How does a small protein hold on to a site that mixes an exposed β-strand, greasy side chains and charged loops? Every polar group it covers needs a partner to replace lost water, and every apolar group needs room to fit. This is the problem posed by a YbgC/YbaW family acyl-CoA thioester hydrolase from Acetobacteraceae.

Target sequence: MTPTEAFTHTRRITWGETDAARIGYTARFLDFAMEAVERWFQDRLGTGWYEMNVDEGIGTPFVHVQMDFRSPVTPRDTLTSTVRLARLGGSSLRFAVVGRVGERLAYEAELVCAFVDTARMKPIPAPDRYRPALEAEAALASG

Starting 64-residue minibinder: GKTMFLYLDGVDPQKPSPIINEAVSEALSRGITVALEVRPAEKEMTDEEIRAAVAKAMKEAEAQ

Backbone model:
């Protein structure tokens, strides 16, 4: 898999992630979308959120989420979340995430975060060390 | 199809909400899709406020 394609993260749902009282799964898709975005950071930027916060003092709090839930997912299903960086701002990132089970659409999401200095929770410009990768990813979404 | 619209101002998107998760699950089980918009705010919504918003949104969706 090459980095010129949209990032995907694939998982199955565990029993503990289901709504045992009703159906085999509920709408923990926001959690799954967040997981997929963190995996995108690891793959595209070489860092997870724990390391960014603890080692670099940089956070990415999410300031807005818009999400459409289309169909449920059960532990028999394999959920594939596709992550694209739809916009690179001065300090902000906007992600488009689509979750599918095969051809069936499970969810669509738009998630916005901002880079902050964790000591003061103050916005900062996207760090220079990540900028080349961020610009490359944003250009892929445009083309 | 019917859609439940939830607009929640005062919910942290990075903190799971069992109330929201259960509401979405219930809607999907009934064939109702969900459009969710969440923003954090200085005053966090209480569980009671979230439940009330969910109940209102579901009632409105069912009336479609």
């Amino acid at each position: 898999m090459t980095p010129t394609e949209a990032f995907t993260h694939t998982r199955r749902i565990t029993w503990g992630e289901t709504d045992a009282a009703r159906i085999g799964y509920t709408a923990r898709f926001l959690d799954f979308a967040m997981e997929a975005v963190e995996r995108w950071f690891q793959d595209r930027l070489g860092t997870g959120w724990y390391e960014m916060n603890v080692d670099e003092g940089i956070g990415t709090p999410f300031v807005h989420v818009q999400m459409d839930f289309r169909s449920p997912v059960t532990p028999r299903d394999t959920l594939t979340s596709t992550v694209r960086l739809a916009r690179l701002g001065g300090s902000s990132l906007r992600f488009a995430v689509v979750g599918r089970v095969g051809e069936r659409l499970a969810y669509e999401a738009e998630l916005v975060c901002a880079f902050v200095d964790t000591a003061r929770m103050k916005p900062i410009p996207a760090p220079d060390r990540y900028r080349p990768a961020l610009e490359a990813e944003a250009a892929l979404a445009s083309g | 199809g019917k859609t439940m619209f939830l607009y929640l101002d005062g919910v942290d998107p990075q903190k799971p909400s069992p109330i929201i998760n259960e509401a979405v699950s219930e809607a999907l089980s009934r064939g109702i899709t969900v459009a969710l918009e969440v923003r954090p705010a200085e005053k966090e919504m209480t569980d009671e406020e979230i439940r009330a918003a969910v109940a209102k949104a579901m009632k409105e969706a069912e009336a479609q």

The binder lays its second strand along target residues V63 to F69, while its first helix faces the target loop around A27. All structures and outcomes here are a model's predictions, with no laboratory measurement behind them. Each variant is made from the incumbent, the best design so far, and compared with it. Substitutions are always in the binder.

## Variant 1: positions 24 and 38

Q: Binder V24 touches target A27 and F69, and binder V38 shares a backbone hydrogen bond with target V65. What do V24I and V38A do together?

A: The variant scores level with the incumbent, which stays. I24 keeps target F69 but loses A27, and A38 keeps the backbone bond, which needs no particular side chain. Opposing effects could be hidden in the pair.

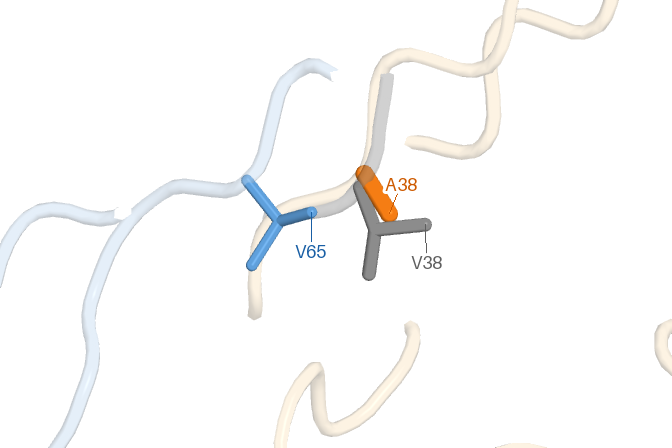
V38A beside target V65, with the old side chain gray, the new one orange and target residues blue. In every panel, a dashed line is a polar contact in that particular model; some don't hold up in repeat predictions, and the text doesn't count them.

## Variant 2: position 28

Q: Helical L28 rests against target F69, R70, S71 and P72. Can threonine do that job, in L28T?

A: The substitution is expected to reduce affinity and is dropped. T28 only grazes target T26 and P72. Threonine is shorter and more polar, and probably cannot fill the space that leucine occupies.

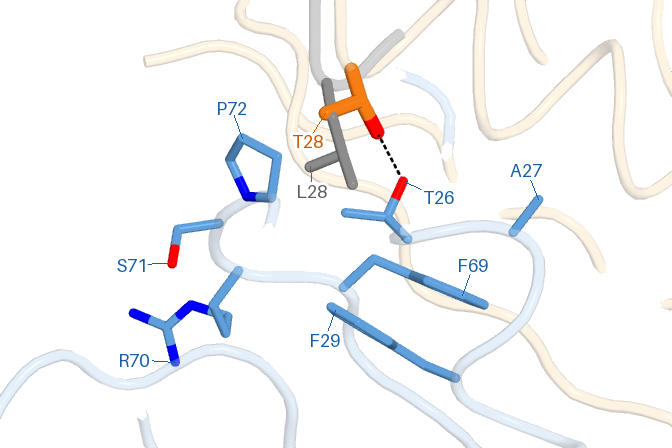
L28T with target T26, F69 and P72.

## Variant 3: positions 16, 21 and 40

Q: Binder P16, N21 and P40 touch target D31, R28 and V63, respectively. What follows from P16A, N21V and P40D?

A: This variant is predicted to bind worse, so the incumbent stands. A16 has no lasting contact, V21 turns to target I23 and A27, and D40 makes a backbone bond with target V63. Removing prolines may loosen the loops, but the blame cannot be apportioned.

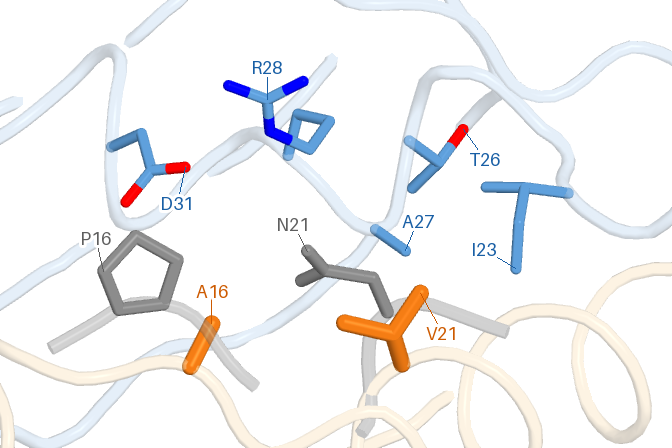
N21V and P16A near target I23, A27, R28 and D31.

## Variant 4: positions 25 and 28

Q: Binder S25 hydrogen-bonds to target D19, and L28 covers the target's F69 to P72 stretch. How do the bulkier S25W and L28M fare?

A: No change in affinity is expected, and neither is kept. W25 gives up the hydrogen bond and lies against target Y25, while M28 retains target S71 and P72. The new aromatic contact may offset the losses.

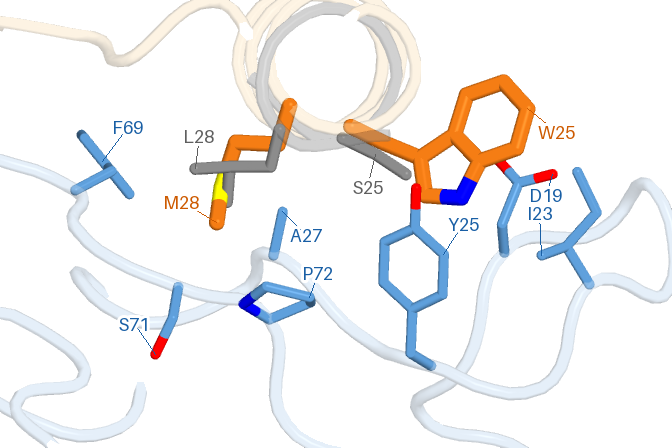
L28M and S25W with target D19, Y25, S71 and P72.

## Variant 5: positions 16, 25 and 37

Q: Binder P16 touches target D31, S25 bonds to target D19, and E37 both bonds to and leans on target H64. What about P16M, S25L and E37S?

A: The trio is inferior by the score and is discarded. M16 meets target L30, L25 meets target R22, and S37 keeps only its hydrogen bond. Binder P13 and Q14 also lose interactions with target F62, so a disturbed loop may contribute.

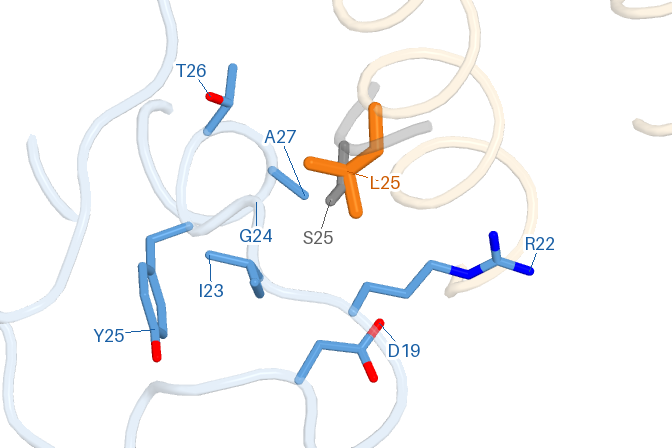
S25L near target D19 and R22.

## Variant 6: position 34

Q: Binder V34 pairs its backbone with target F69 and also presses against that residue. What happens when V34A trims it?

A: The substitution is expected to enhance affinity, and this variant becomes the incumbent. A34 keeps both interactions, so the contacts do not explain the gain. Perhaps a smaller side chain lets the strand settle more comfortably beside the ring.

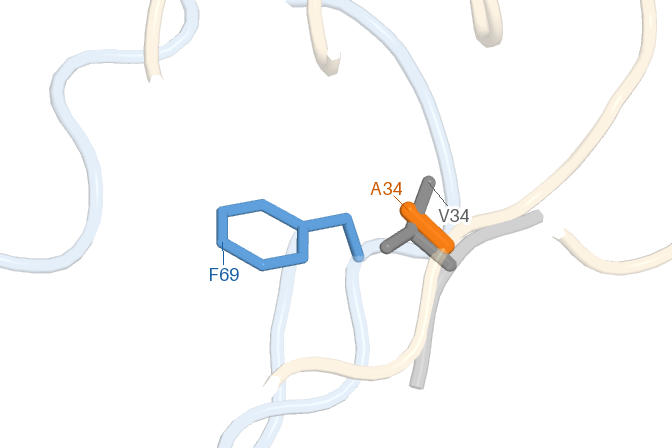
V34A beside target F69.

## Variant 7: positions 16, 26 and 28

Q: Binder P16 now just brushes target D31, E26 forms a salt bridge with target R22, and L28 touches target F69, S71 and P72. Where do P16I, E26K and L28M lead?

A: They score about even with the incumbent and are left behind. I16 finds target L30, and M28 touches target F69, R70 and S71. K26 loses the salt bridge, as charge reversal would suggest, so that bridge seems dispensable or compensated here.

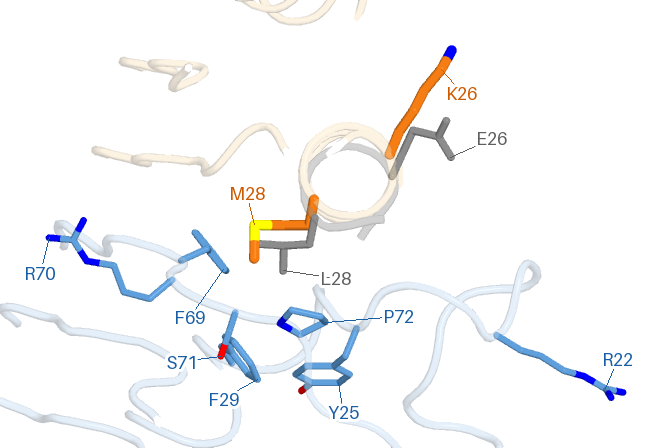
L28M and E26K with target R22, F69, R70 and S71.

## Variant 8: positions 13, 36 and 38

Q: Binder P13 touches target F62 and V65, L36 touches target F69 and pairs with M67, and V38 pairs with target V65. What comes of P13K, L36N and V38I?

A: The variant is predicted to bind far worse and is rejected. The model cannot place it reliably, so no new contacts can be read. Polar groups facing apolar surface are a plausible cause, though no substitution is isolated.

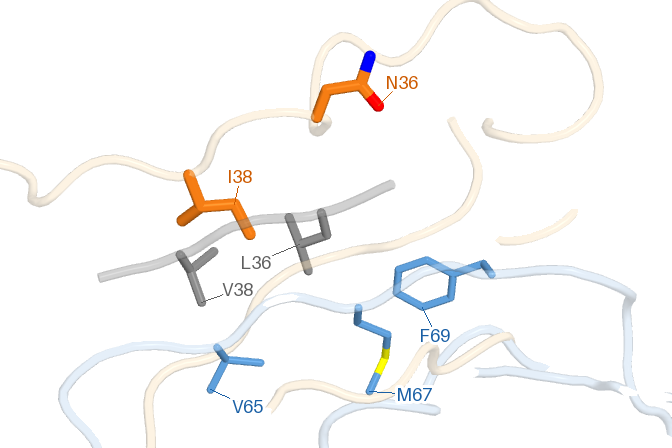
L36N and V38I, laid onto the earlier pose, with target V65, M67 and F69.

## Variant 9: position 38

Q: Binder V38 makes its backbone bond with target V65. What does V38A do alone, in a design that now carries A34?

A: It is expected to hurt greatly and is not kept. No dependable binding arrangement emerges. Since V38A is tolerated alongside I24 and V34, context evidently matters. Alanine favors strands less than valine does, and a further alanine may be more than this strand can bear.

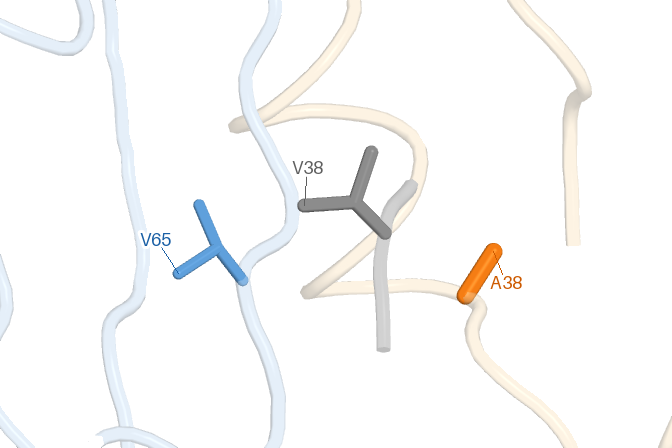
V38A, laid onto the earlier pose, beside target V65.

## Variant 10: positions 35 and 39

Q: Binder A35 hardly reaches target M67 and D68, while R39 leans on target H64. What is the effect of A35H and R39E?

A: The pair scores above the incumbent and replaces it. H35 hydrogen-bonds to target D68, and E39 adds a hydrogen bond to target H64, which binder E37 releases. Both plausibly suit the polar side of the target strand, and the credit stays shared.

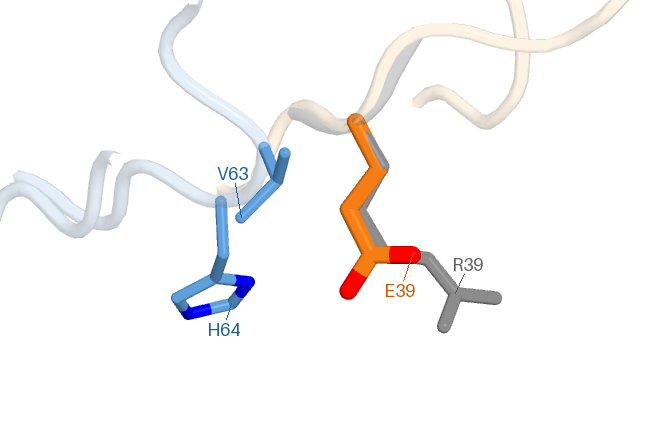
R39E with target V63 and H64.

## Variant 11: position 29

Q: Binder S29 touches target I23. Does its hydroxyl matter, when S29A removes it?

A: Predicted binding is essentially unchanged, and serine stays. A29 touches target I23 and Y25, which suggests that either small side chain will serve.

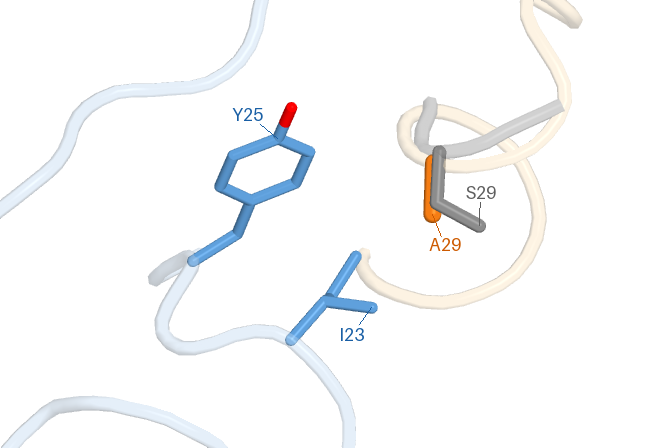
S29A with target I23 and Y25.

## Variant 12: positions 24, 36 and 41

Q: Binder V24 touches target A27 and F69, L36 touches target F69 and pairs with M67, and A41 has no steady partner. How do V24L, L36M and A41G perform?

A: Together they are expected to help, and all pass into the new incumbent. L24 touches target F69, M36 keeps leucine's interactions while reaching target L30, and G41 remains free. Binder S25 gains a hydrogen bond to the backbone of target A27. Fuller apolar packing may reseat the helix, but individual contributions are unknown.

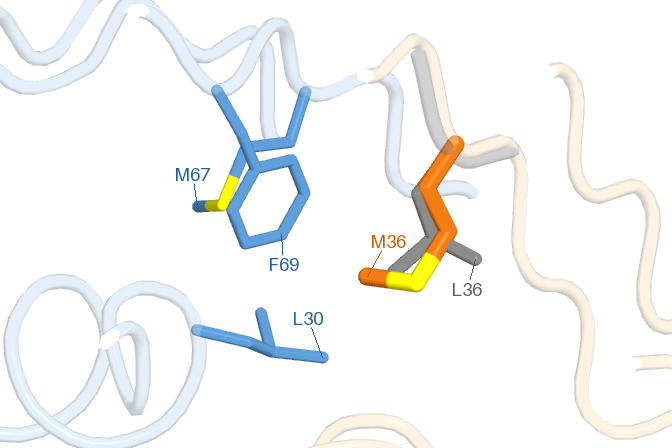
L36M with target L30, M67 and F69.

## Variant 13: position 24

Q: Binder L24 sits against target F69. What if L24K puts a lysine there?

A: Affinity is expected to fall sharply, so leucine remains. The model finds no trustworthy placement for the binder. The likely trouble is burying a charge where only apolar side chains have served.

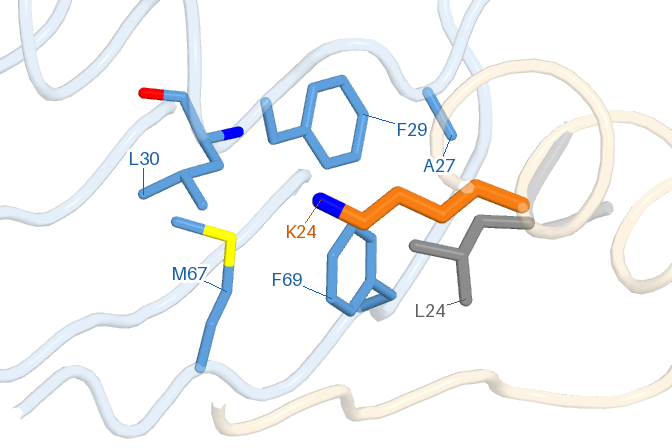
L24K, laid onto the earlier pose, near target F29, L30, M67 and F69.

## Variant 14: position 36

Q: Binder M36 contacts target L30 and F69 and pairs with the backbone of M67. Can the similarly sized glutamine stand in, as M36Q?

A: The variant scores far below the incumbent and is set aside. The binder shifts, and Q36 holds no steady contact. An amide probably pays to shed its water here without finding a partner, which would also fit the earlier variant containing N36.

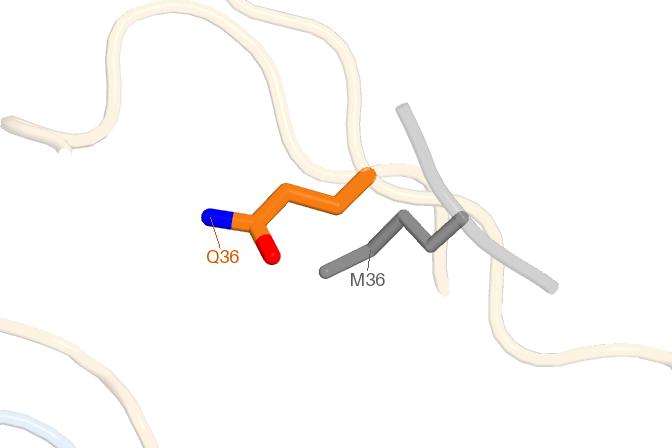
M36Q, with the old binder laid onto the new pose and no target residue close enough to draw.

## Variant 15: positions 26 and 34

Q: Binder E26 forms the salt bridge with target R22, and A34 pairs with and touches target F69. What do E26Y and A34T bring?

A: The result is greatly inferior by the score, and neither is retained. Y26 has no stable partner, T34 keeps alanine's contacts, and binder S25 and L28 lose target A27. Since an earlier variant tolerates losing the bridge, suspicion leans toward the branched threonine, without proof.

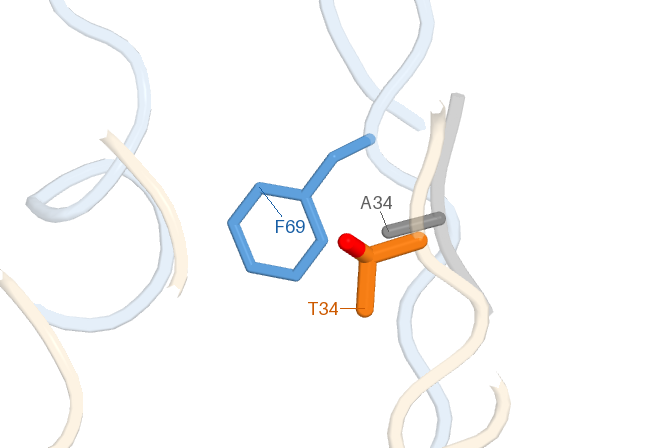
A34T beside target F69.

## Variant 16: positions 13, 35 and 37

Q: Binder P13 touches target F62 and V65, H35 touches target Q66 and bonds to D68, and E37 touches target H64 and Q66. How about P13I, H35N and E37D?

A: Much worse binding is predicted, and the incumbent holds. I13 spreads across target F62 to V65, N35 bonds to target D68, and D37 bonds to target H64. Yet the shorter side chains lose target Q66, and binder P16 and N21 lose target D31. Those losses may outweigh the added contact.

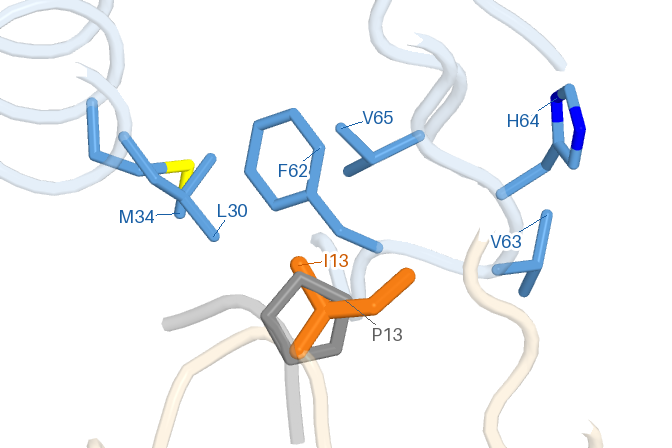
P13I near target F62, V63, H64 and V65.

## Variant 17: position 28

Q: Binder L28 now nestles among target A27, F29, F69, S71 and P72. What does the larger ring of L28W do?

A: It is expected to hurt and is not adopted. W28 gains target Y25 and R70 but loses A27 and F29, while binder N21 loses target R28 and D31. The ring probably fits poorly and nudges the helix aside.

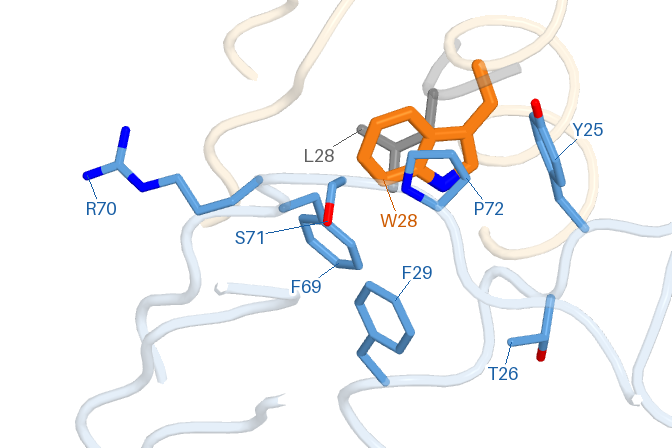
L28W with target Y25, F29, F69 and P72.

## Variant 18: positions 24, 34 and 36

Q: Binder L24, A34 and M36 all touch target F69, and M36 also reaches target L30. How do L24I, A34V and M36L compare?

A: A large reduction in affinity is expected, so the incumbent is unchanged. All still touch target F69, but L36 misses target L30. The variant undoes the helpful V34A and adds branching around the ring, so shape seems to matter even among apolar residues.

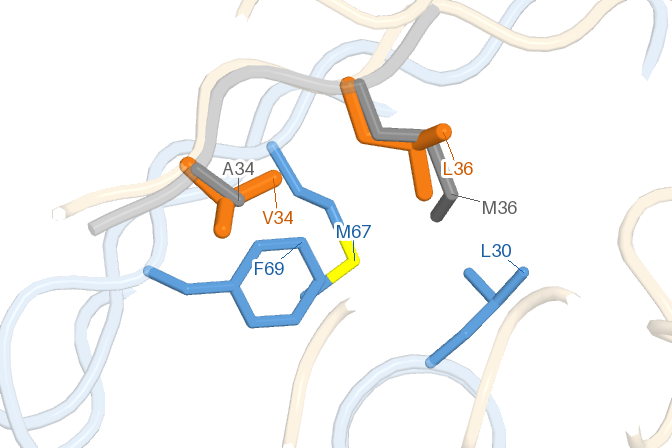
M36L and A34V with target L30, M67 and F69.

## Variant 19: positions 25, 28 and 38

Q: Binder S25 touches target D19 and T26 and bonds to A27, L28 sits between target A27 and P72, and V38 pairs with target V65. What results from S25L, L28Y and V38A?

A: This variant scores far below the incumbent and is dropped. Its position on the target is too uncertain to interpret. A lost hydroxyl, a bulky ring and a weakened strand could each contribute.

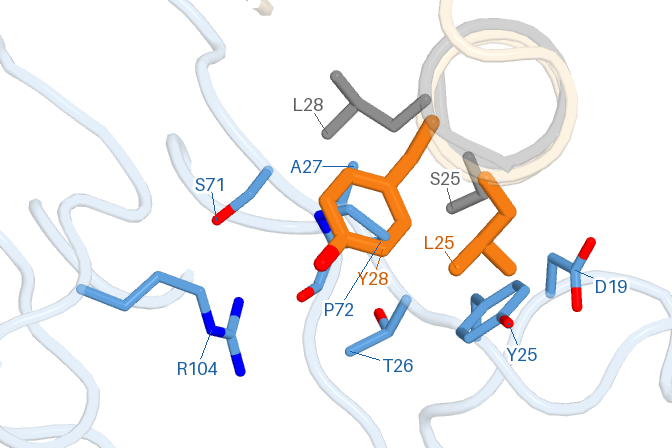
L28Y and S25L, laid onto the earlier pose, near target D19, T26, A27 and P72.

## What the predictions favor

The best design is variant 12, carrying V24L, V34A, A35H, L36M, R39E and A41G. It is predicted to bind far better than the start, with a confidently modelled interface.

Final sequence: GKTMFLYLDGVDPQKPSPIINEALSEALSRGITAHMEVEPGEKEMTDEEIRAAVAKAMKEAEAQ

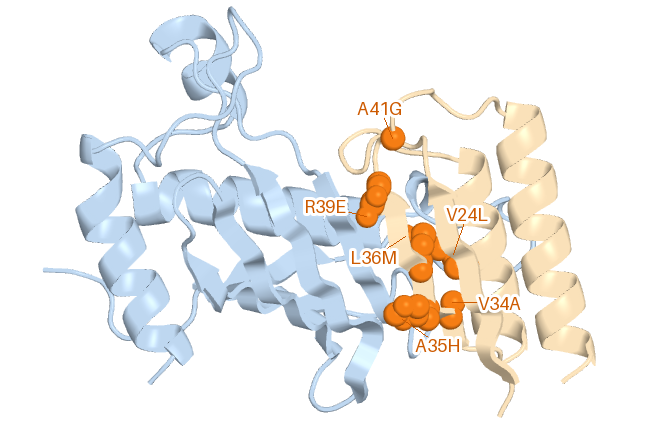
The final complex, with the target pale blue, the binder pale orange and side chains that differ from the start as orange spheres.

The predictions favor a binder strand whose positions 34, 36 and 38 pair with the backbone of target F69, M67 and V65. Around target F69 they favor fitted apolar side chains: a small alanine at binder position 34, leucine at 24 and 28, and methionine at 36, reaching target L30. Valine is the safer choice at 38.

The polar side of the strand appears to suit binder H35 and E39, bonding to target D68 and H64, although these are only tested together. Binder P13 against target F62 and S25 against the target's A27 loop are reasonable to keep, on less direct evidence, while position 29 accepts serine or alanine.

The changes to avoid are a charge at binder position 24, an amide at 36, branching at 34, and a side chain at 28 as short as threonine or as bulky as tryptophan.